Mutating a minibinder against a nicotinate-nucleotide adenylyltransferase

The target was a probable nicotinate-nucleotide adenylyltransferase from Gammaproteobacteria.

Target sequence: MIGIYGGTFNPVHYGHLRTALEVKEIFGLAQLRLIPCRLPPHRQQPDVDGEQRLKMLQLAIAETAELQIDRRELDRAGPSYMIETLRSLREENPQAKLILFIGTDAFAGLESWHQWQHLFDLAHIVVMTRPSYNKPDLADFFRQRLYTNRRQLQQHMAGGLFFQAVTALDISATAIRRLIADGRNPKFLLPDQVIAYIRNHQLYLSPTQDT

Starting binder sequence: VILTPEEEAALAERVQEAYDYYPFNPDDDIDPELLALMRRYLRARRQGRKLSERERQALYDRLMQ

In silico complex, binder last:
């Protein structure tokens, strides 16, 4: 089984890394791939690009053999559609079970994703939750695909929805960028090697524009 | 300020483009209030509804500038 963990990673932090490692272990994945997405060209902040986010991710996992980086979305032109990422992964791995890991906020907006129903043709979706999460009333599409036992993910190539409680740390990249812009210390929110990279390249020192 | 029909069409394309670029943990890189507003906009649009003029203007100011 191959796990897919997407994100902007701007910067990568312990909120990403903790949950990524947990699901790798819980589901016994052969691989867990961190897949950094592109930012829209006209929204890209001048002080951080895709290659810098990739470098920070490499530094964060340099001593963590359980996690891997897949740069395919950075090498693709145009919007970062998850359906295209899953199609390319299926083409490369026709016999593998694919699991897409998303947070609860991403799940809440899943019906607004490009070709969102067809994601289930290519992968299982696992929603990473905090233990106190109250699962909403599911639309019929999701209810029909809901697994209640983790073993069901191994019985099929794709099409399942499963909810998994994880250590959901209250850490966000937006909060980290704001701390750094304010001259505050982001220690203990992300790896020291990433903090050193941010400092050495003077990243996030300008106030973030909200566009 | 009231958006022109051309500005409304441009806003619709921009909101979808911005949302599709952030498929995972989108609140991790976007202000949560902006993210929630974009989600409501796309949901309303699928349902053939419009958000209030004030809300559409707020999205335009945040995304088209």
């Amino acid at each position: 089984m191959i796990g897919i963990y997407g994100g902007t990673f701007n910067p990568v932090h312990y909120g990403h890394l903790r949950t990524a490692l947990e699901v790798k272990e819980i589901f016994g994945l052969a691989q867990l791939r961190l897949i950094p997405c592109r930012l829209p060209p006209h929204r890209q902040q001048p002080d951080v690009d895709g290659e810098q986010r990739l470098k920070m991710l490499q530094l964060a996992i340099a001593e963590t053999a359980e996690l891997q980086i897949d740069r395919r979305e950075l090498d693709r032109a145009g919007p970062s559609y998850m359906i295209e990422t899953l199609r390319s992964l299926r083409e490369e791995n026709p016999q593998a079970k694919l699991i897409l890991f998303i947070g609860t906020d991403a799940f809440a907006g899943l019906e607004s994703w490009h070709q969102w129903q067809h994601l289930f043709d290519l992968a299982h979706i696992v929603v990473m939750t905090r233990p106190s999460y109250n699962k909403p009333d599911l639309a019929d599409f999701f209810r029909q695909r809901l697994y209640t036992n983790r073993r069901q993910l191994q019985q099929h190539m794709a099409g399942g929805l499963f909810f998994q409680a994880v250590t959901a740390l209250d850490i966000s990249a937006t909060a980290i960028r704001r701390l750094i812009a304010d001259g505050r210390n982001p220690k203990f929110l992300l790896p020291d090697q990433v903090i050193a990279y941010i400092r050495n390249h003077q990243l996030y020192l300008s106030p973030t524009q909200d566009t | 300020v009231i958006l022109t029909p051309e500005e409304e069409a441009a806003l619709a394309e921009r909101v979808q483009e911005a949302y599709d670029y952030y498929p995972f943990n989108p609140d991790d890189d976007i202000d949560p209030e902006l993210l929630a507003l974009m989600r409501r906009y796309l949901r309303a649009r699928r349902q053939g509804r419009k958000l209030s003029e004030r809300e559409r203007q707020a999205l335009y100011d945040r995304l088209m500038q």

All structures and binding outcomes here were predicted by computation, not measured.

1. Scoring Asp20Trp, Asp31Lys and Arg46Tyr suggested poorer predicted binding than the starting binder, which remained the baseline. The mutations lay in the binder's first helix, a loop and the second helix, respectively. Neither binder could be placed reliably on the target, so contacts offered no explanation.

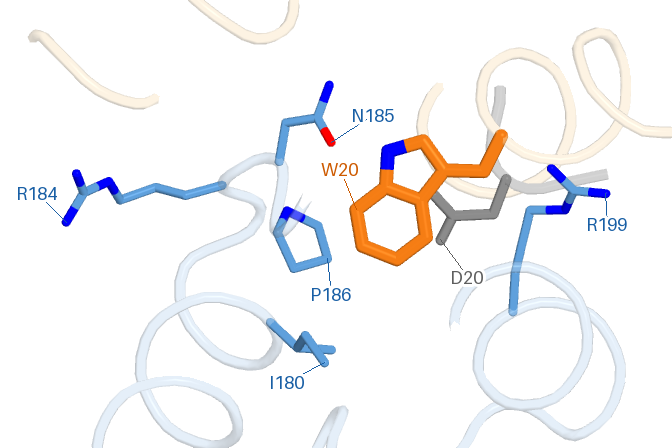
Asp20Trp, with the old binder laid onto the new pose, the old side chain gray, the new one orange, and target Ile180, Arg184 and Arg199 among the residues in blue. Throughout, dashed lines are the polar contacts of just the one model drawn; the text goes by what most predictions agree on, which may be fewer bonds.

2. As for Asp20Ser, Asp31Tyr and Leu34Ile, the binder was predicted to bind worse, and the baseline stayed. Two negative charges were removed and a second-helix side chain was reshaped, but the binding mode remained too uncertain to interpret.

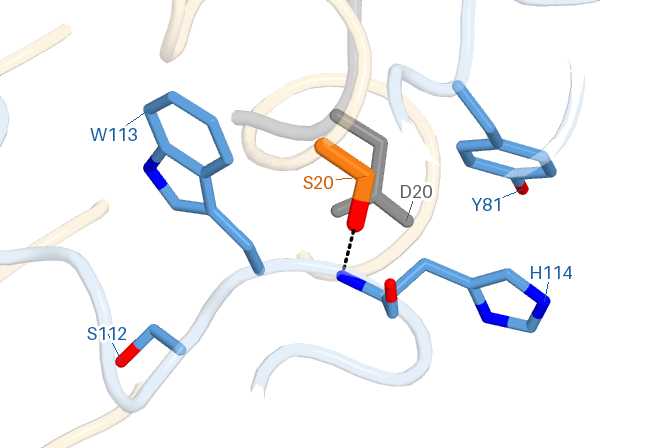
Asp20Ser with target Tyr81, Ser112, Trp113 and His114.

3. As far as predicted binding went, Phe24His and Arg39Ala were about neutral and were not kept. A more polar ring in the first helix and a lost charge in the second still gave no trustworthy complex.

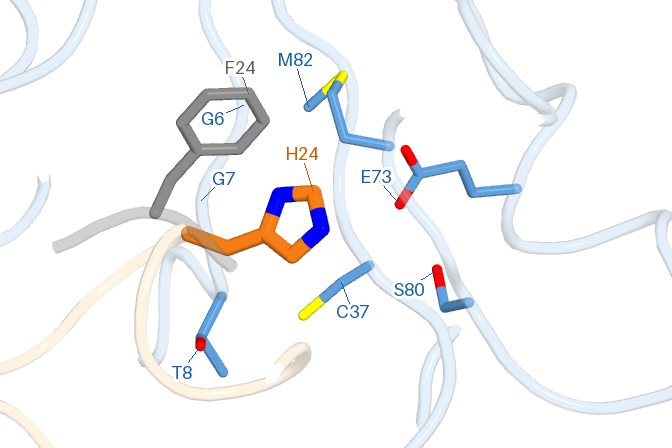
Phe24His with target Gly6, Thr8, Cys37 and Met82.

4. Computed affinity following Asp20Tyr and Tyr21Asp turned out lower, so the starting binder was retained. An acid and an aromatic ring had traded places in the first helix, with no dependable structure to show why this hurt.

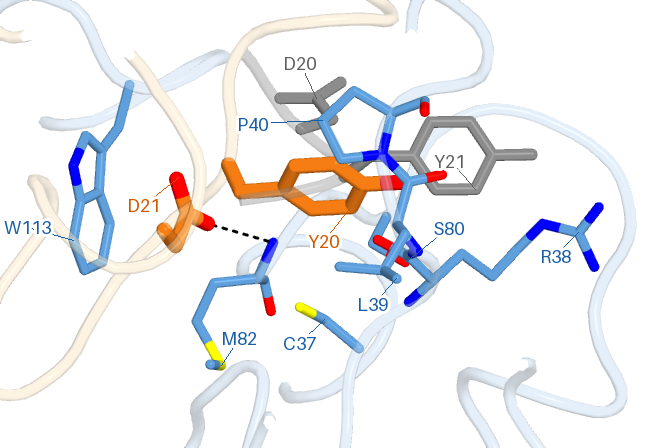
Asp20Tyr and Tyr21Asp, with the old binder laid onto the new pose, beside target Cys37, Pro40, Met82 and Trp113.

5. Scoring of Glu17Tyr, Pro23Ser and Arg39Gln placed predicted binding far above the baseline, and all three were carried forward. The binder now took a defined position. In its first helix, Tyr17 lay against target Pro40, Pro41, Pro79 and Tyr81, a ring-rich patch that plausibly suited an aromatic side chain better than a carboxylate. Ser23 touched and hydrogen-bonded to target Trp113, and removing proline may also have relaxed the helix. Gln39, in the second helix, only grazed target Ala108, Gly109 and Ser112. No single mutation could be credited.

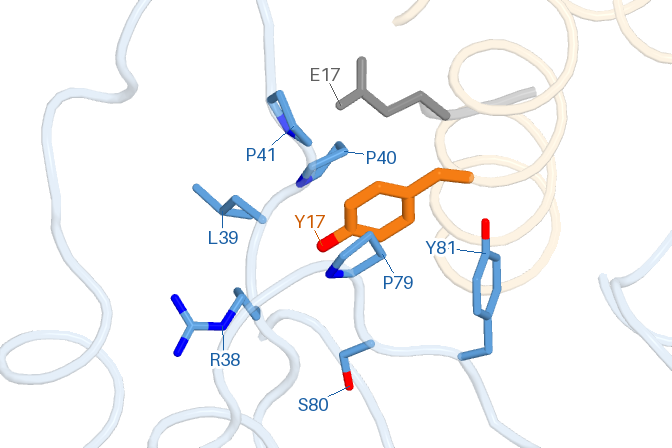
Glu17Tyr with target Pro40, Pro41, Pro79 and Tyr81.

6. Scoring Tyr19Phe and Leu42Ile suggested better predicted binding, and this design became the baseline. Tyr19 had rested against target Ser112 and Trp113, and Phe19 reached target Gly109 as well. Ile42, like the leucine before it, only brushed target Ser112, while binder Arg46 gained packing and a hydrogen bond to that serine's backbone. Together the mutations may have seated the first two helices more snugly.

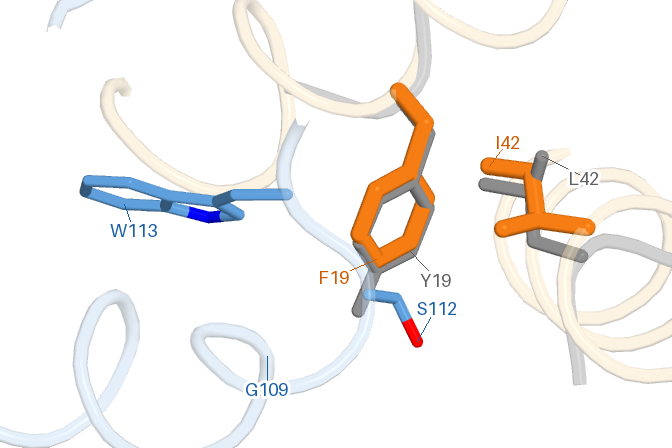
Tyr19Phe and Leu42Ile with target Gly109, Ser112 and Trp113.

7. As for Ala18Arg and Asp20Leu, modelled binding ended up far worse, and both were dropped. Ala18 had lightly touched target Pro40, while Asp20 had packed against target Tyr81 and Trp113 and hydrogen-bonded to the backbone of target His114. The mutant had no reliable placement. Leucine's side chain could not make that bond, and arginine may have crowded the proline patch, so either could have been responsible.

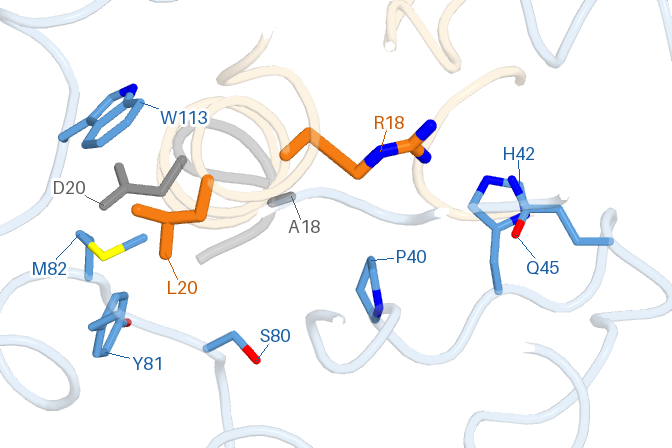
Ala18Arg and Asp20Leu with target Pro40, Tyr81 and Trp113.

8. For predicted binding, Gln39Asn and Arg46Lys were detrimental, and the baseline held. The shorter Asn39 kept glutamine's hydrogen bond to target Ser112 but lost its packing. Arg46 had bonded to the backbone of target Glu111, Ser112 and Trp113, whereas Lys46 reached only that of Glu111. Arginine's broad guanidinium probably spanned these carbonyls better than lysine's amine. New contacts from binder Tyr21 and Arg43 did not compensate.

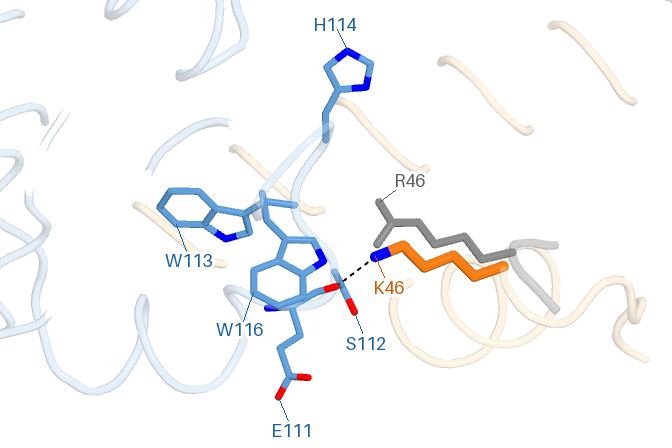
Arg46Lys with target Glu111, Ser112 and Trp113.

9. Predicted affinity following Phe24Met and Met64Leu was essentially unchanged, and neither was adopted. Phe24 had nestled among target Gly6, Met82, Ile102 and Trp113. Met24 retained only the Met82 and Trp113 contacts, suggesting that a flexible hydrophobic chain could stand in for the ring. Position 64, in the third helix, made no lasting contact in either form.

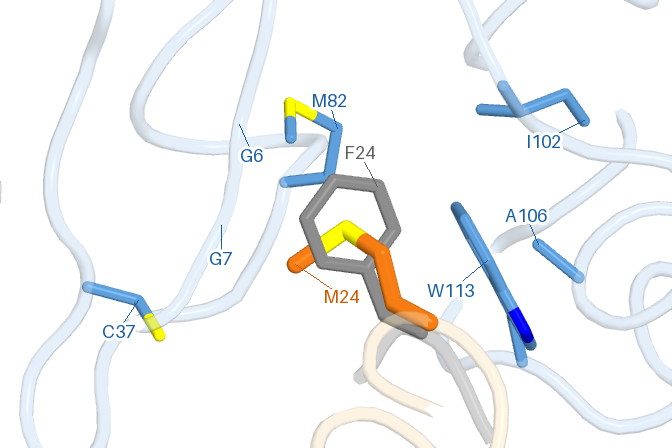
Phe24Met with target Gly6, Met82, Ile102 and Trp113.

10. Scoring of Val15Ala, Asp28Glu and Asp29Pro put expected binding about level with the baseline, which was kept. Position 15 had no steady contact before or after. In the binder loop, Glu28 preserved the salt bridge to target Arg177 and added hydrogen bonds to target Thr8 and Asn10. Pro29 gave up aspartate's packing against target Thr174. Binder Tyr21 and Asn25 lost hydrogen bonds to target Thr8, as did Asp27 to target His13, so gains and losses may have cancelled.

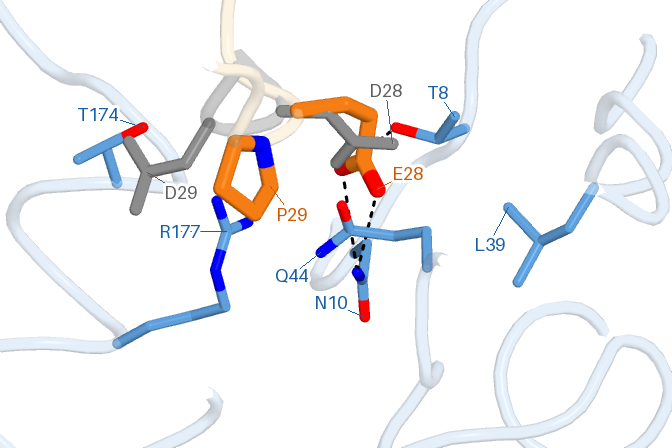
Asp28Glu and Asp29Pro with target Thr8, Asn10, Thr174 and Arg177.

11. Scoring Gln16Glu, Ile42Asn and Leu63Phe suggested far poorer predicted binding, and the set was discarded. Gln16 had packed against target Tyr81 and His114 and bonded to the backbone of target Ser112. Glu16, lacking the amide donor, made only a hydrogen bond to target His114. Asn42 no longer brushed target Ser112, and binder Phe19 lost its packing, so this side of the interface apparently loosened, although Phe63 newly met target Pro41 and His42.

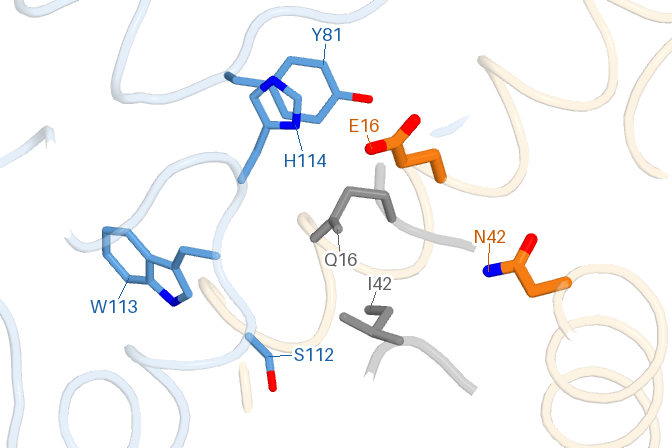
Gln16Glu and Ile42Asn with target Tyr81, Ser112, Trp113 and His114.

12. As for Gln16Met, Tyr17Arg and Asp28Glu, the binder was expected to bind far worse, and the baseline stood. Met16 kept only the contact with target Tyr81. Arg17 bonded to the backbone of target Pro79 and formed a salt bridge with target Glu84, but surrendered tyrosine's packing against the prolines. Glu28 still paired with target Arg177 and had been tolerated in design 10, which pointed to position 16, 17 or both.

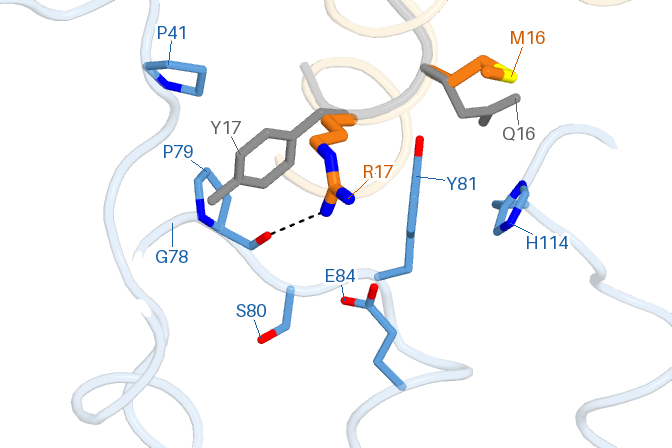
Gln16Met and Tyr17Arg with target Pro79, Tyr81, Glu84 and His114.

13. As far as modelled binding went, Asp27Asn, Gln39Ser and Gln65Trp were detrimental and were left behind. Asn27 stayed against target Ser172 but lost aspartate's hydrogen bonds to target His13, His16 and the Ala173 backbone, a site that may prefer a carboxylate. Ser39, like Asn39 earlier, bonded to target Ser112 without packing against it. The terminal Trp65 gained contact with target His42 and Arg43, which did not rescue the design.

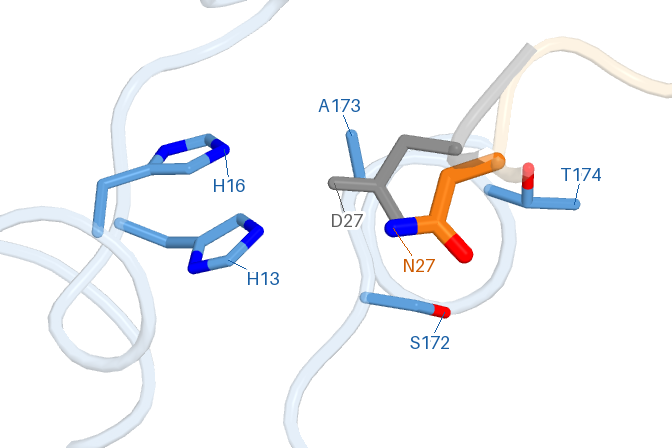
Asp27Asn with target His13, His16, Ser172 and Ala173.

14. Computed affinity following Tyr17Trp, Phe19Tyr and Tyr21Phe turned out about the same, leaving the baseline in place. Trp17 kept tyrosine's partners and spread onto target Arg38, Gly78 and Ser80, while Tyr19 lost target Gly109. Phe21 exchanged a hydrogen bond to target Thr8 for packing and still lay against target Cys37, Leu39 and Pro40. These aromatic exchanges seemed tolerable together, though opposing effects could have been hidden.

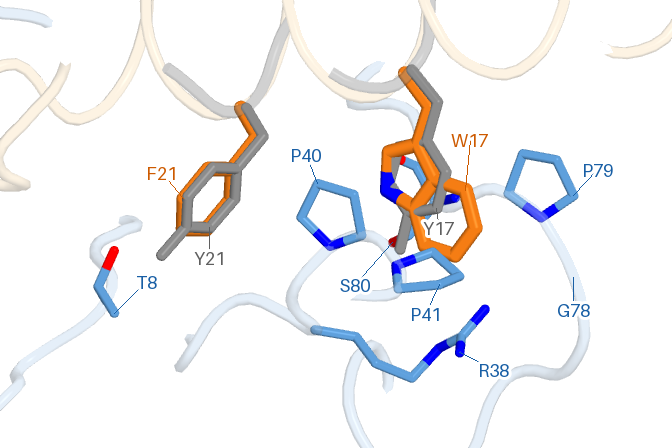
Tyr17Trp and Tyr21Phe with target Thr8, Arg38, Pro40 and Pro79.

15. Scoring of Tyr17Trp, Tyr21Pro and Ala58Val placed predicted binding far below the baseline, and none was kept. Trp17 still covered the target prolines, and position 58 made no steady contact either way. Pro21 lost tyrosine's contacts with target Thr8 and Pro40, and binder Asn25 and Asp27 lost hydrogen bonds. Since design 14 had tolerated Trp17, the likeliest cause was proline distorting the first helix and the following loop.

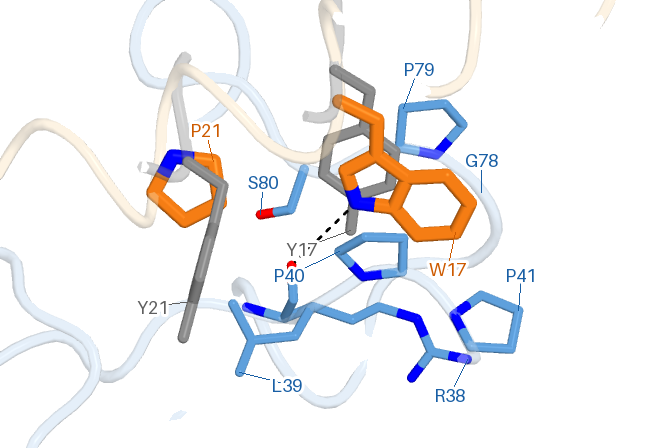
Tyr17Trp and Tyr21Pro with target Arg38, Leu39, Pro40 and Pro79.

16. Scoring Phe19Leu, Tyr21Ala and Phe24Leu suggested poorer predicted binding, so the baseline remained. Leu19 lost target Gly109 and Trp113, Ala21 only skimmed the surface tyrosine had covered, and Leu24 lost target Met82 and Ile102. The smaller side chains probably left the interface underfilled, though their separate effects were unresolved.

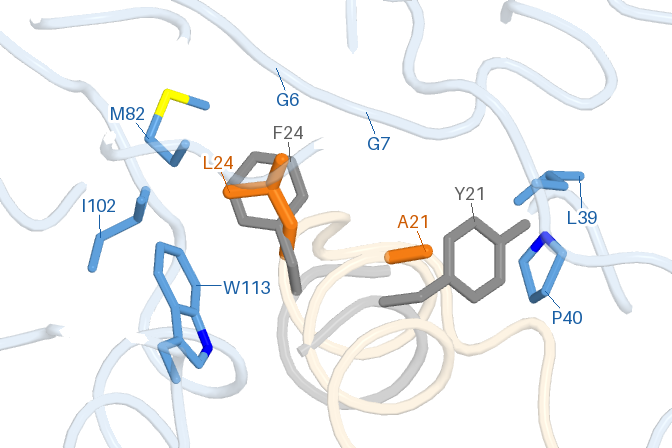
Tyr21Ala and Phe24Leu with target Gly6, Pro40, Met82 and Trp113.

The best binder overall was design 6, carrying Glu17Tyr, Tyr19Phe, Pro23Ser, Arg39Gln and Leu42Ile. It had a confidently modelled interface and was predicted to bind far better than the start.

Final binder sequence: VILTPEEEAALAERVQYAFDYYSFNPDDDIDPELLALMQRYIRARRQGRKLSERERQALYDRLMQ

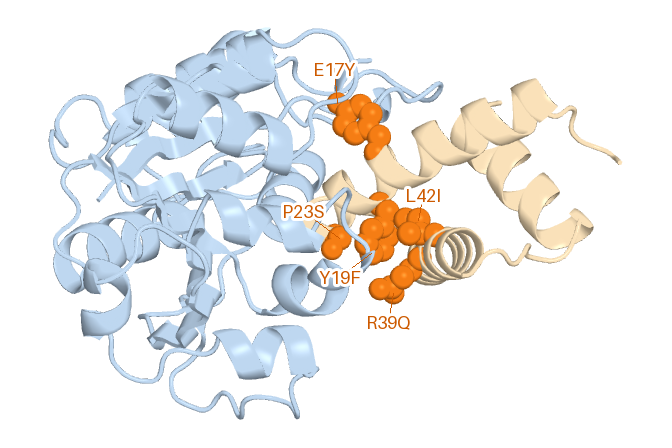
The final complex, with the target pale blue, the binder pale orange and side chains that differ from the start as orange spheres.

Against this target, the predictions favored a first helix with large hydrophobic side chains: tyrosine or tryptophan at 17 against the target prolines, phenylalanine at 19 by target Trp113, an aromatic ring at 21 by target Leu39, and phenylalanine or methionine at 24 by target Met82. Among these they favored hydrogen bonding from Gln16, Asp20 and Ser23 to target residues 112 to 114, supported by the long polar Gln39 and Arg46 of the second helix. The favored loop offered Asn25 to target Thr8, Asp27 to target His13 and His16, and an acid at 28 to target Arg177.

The predictions disfavored designs that put arginine at 17 or 18 or proline at 21, shrank the aromatics together, replaced Gln16, Asp20 or Asp27, or shortened residues 39 and 46. New aromatic contacts near the binder's C-terminus did not offset such losses. Because mutations always came in groups, each of these preferences remained an inference.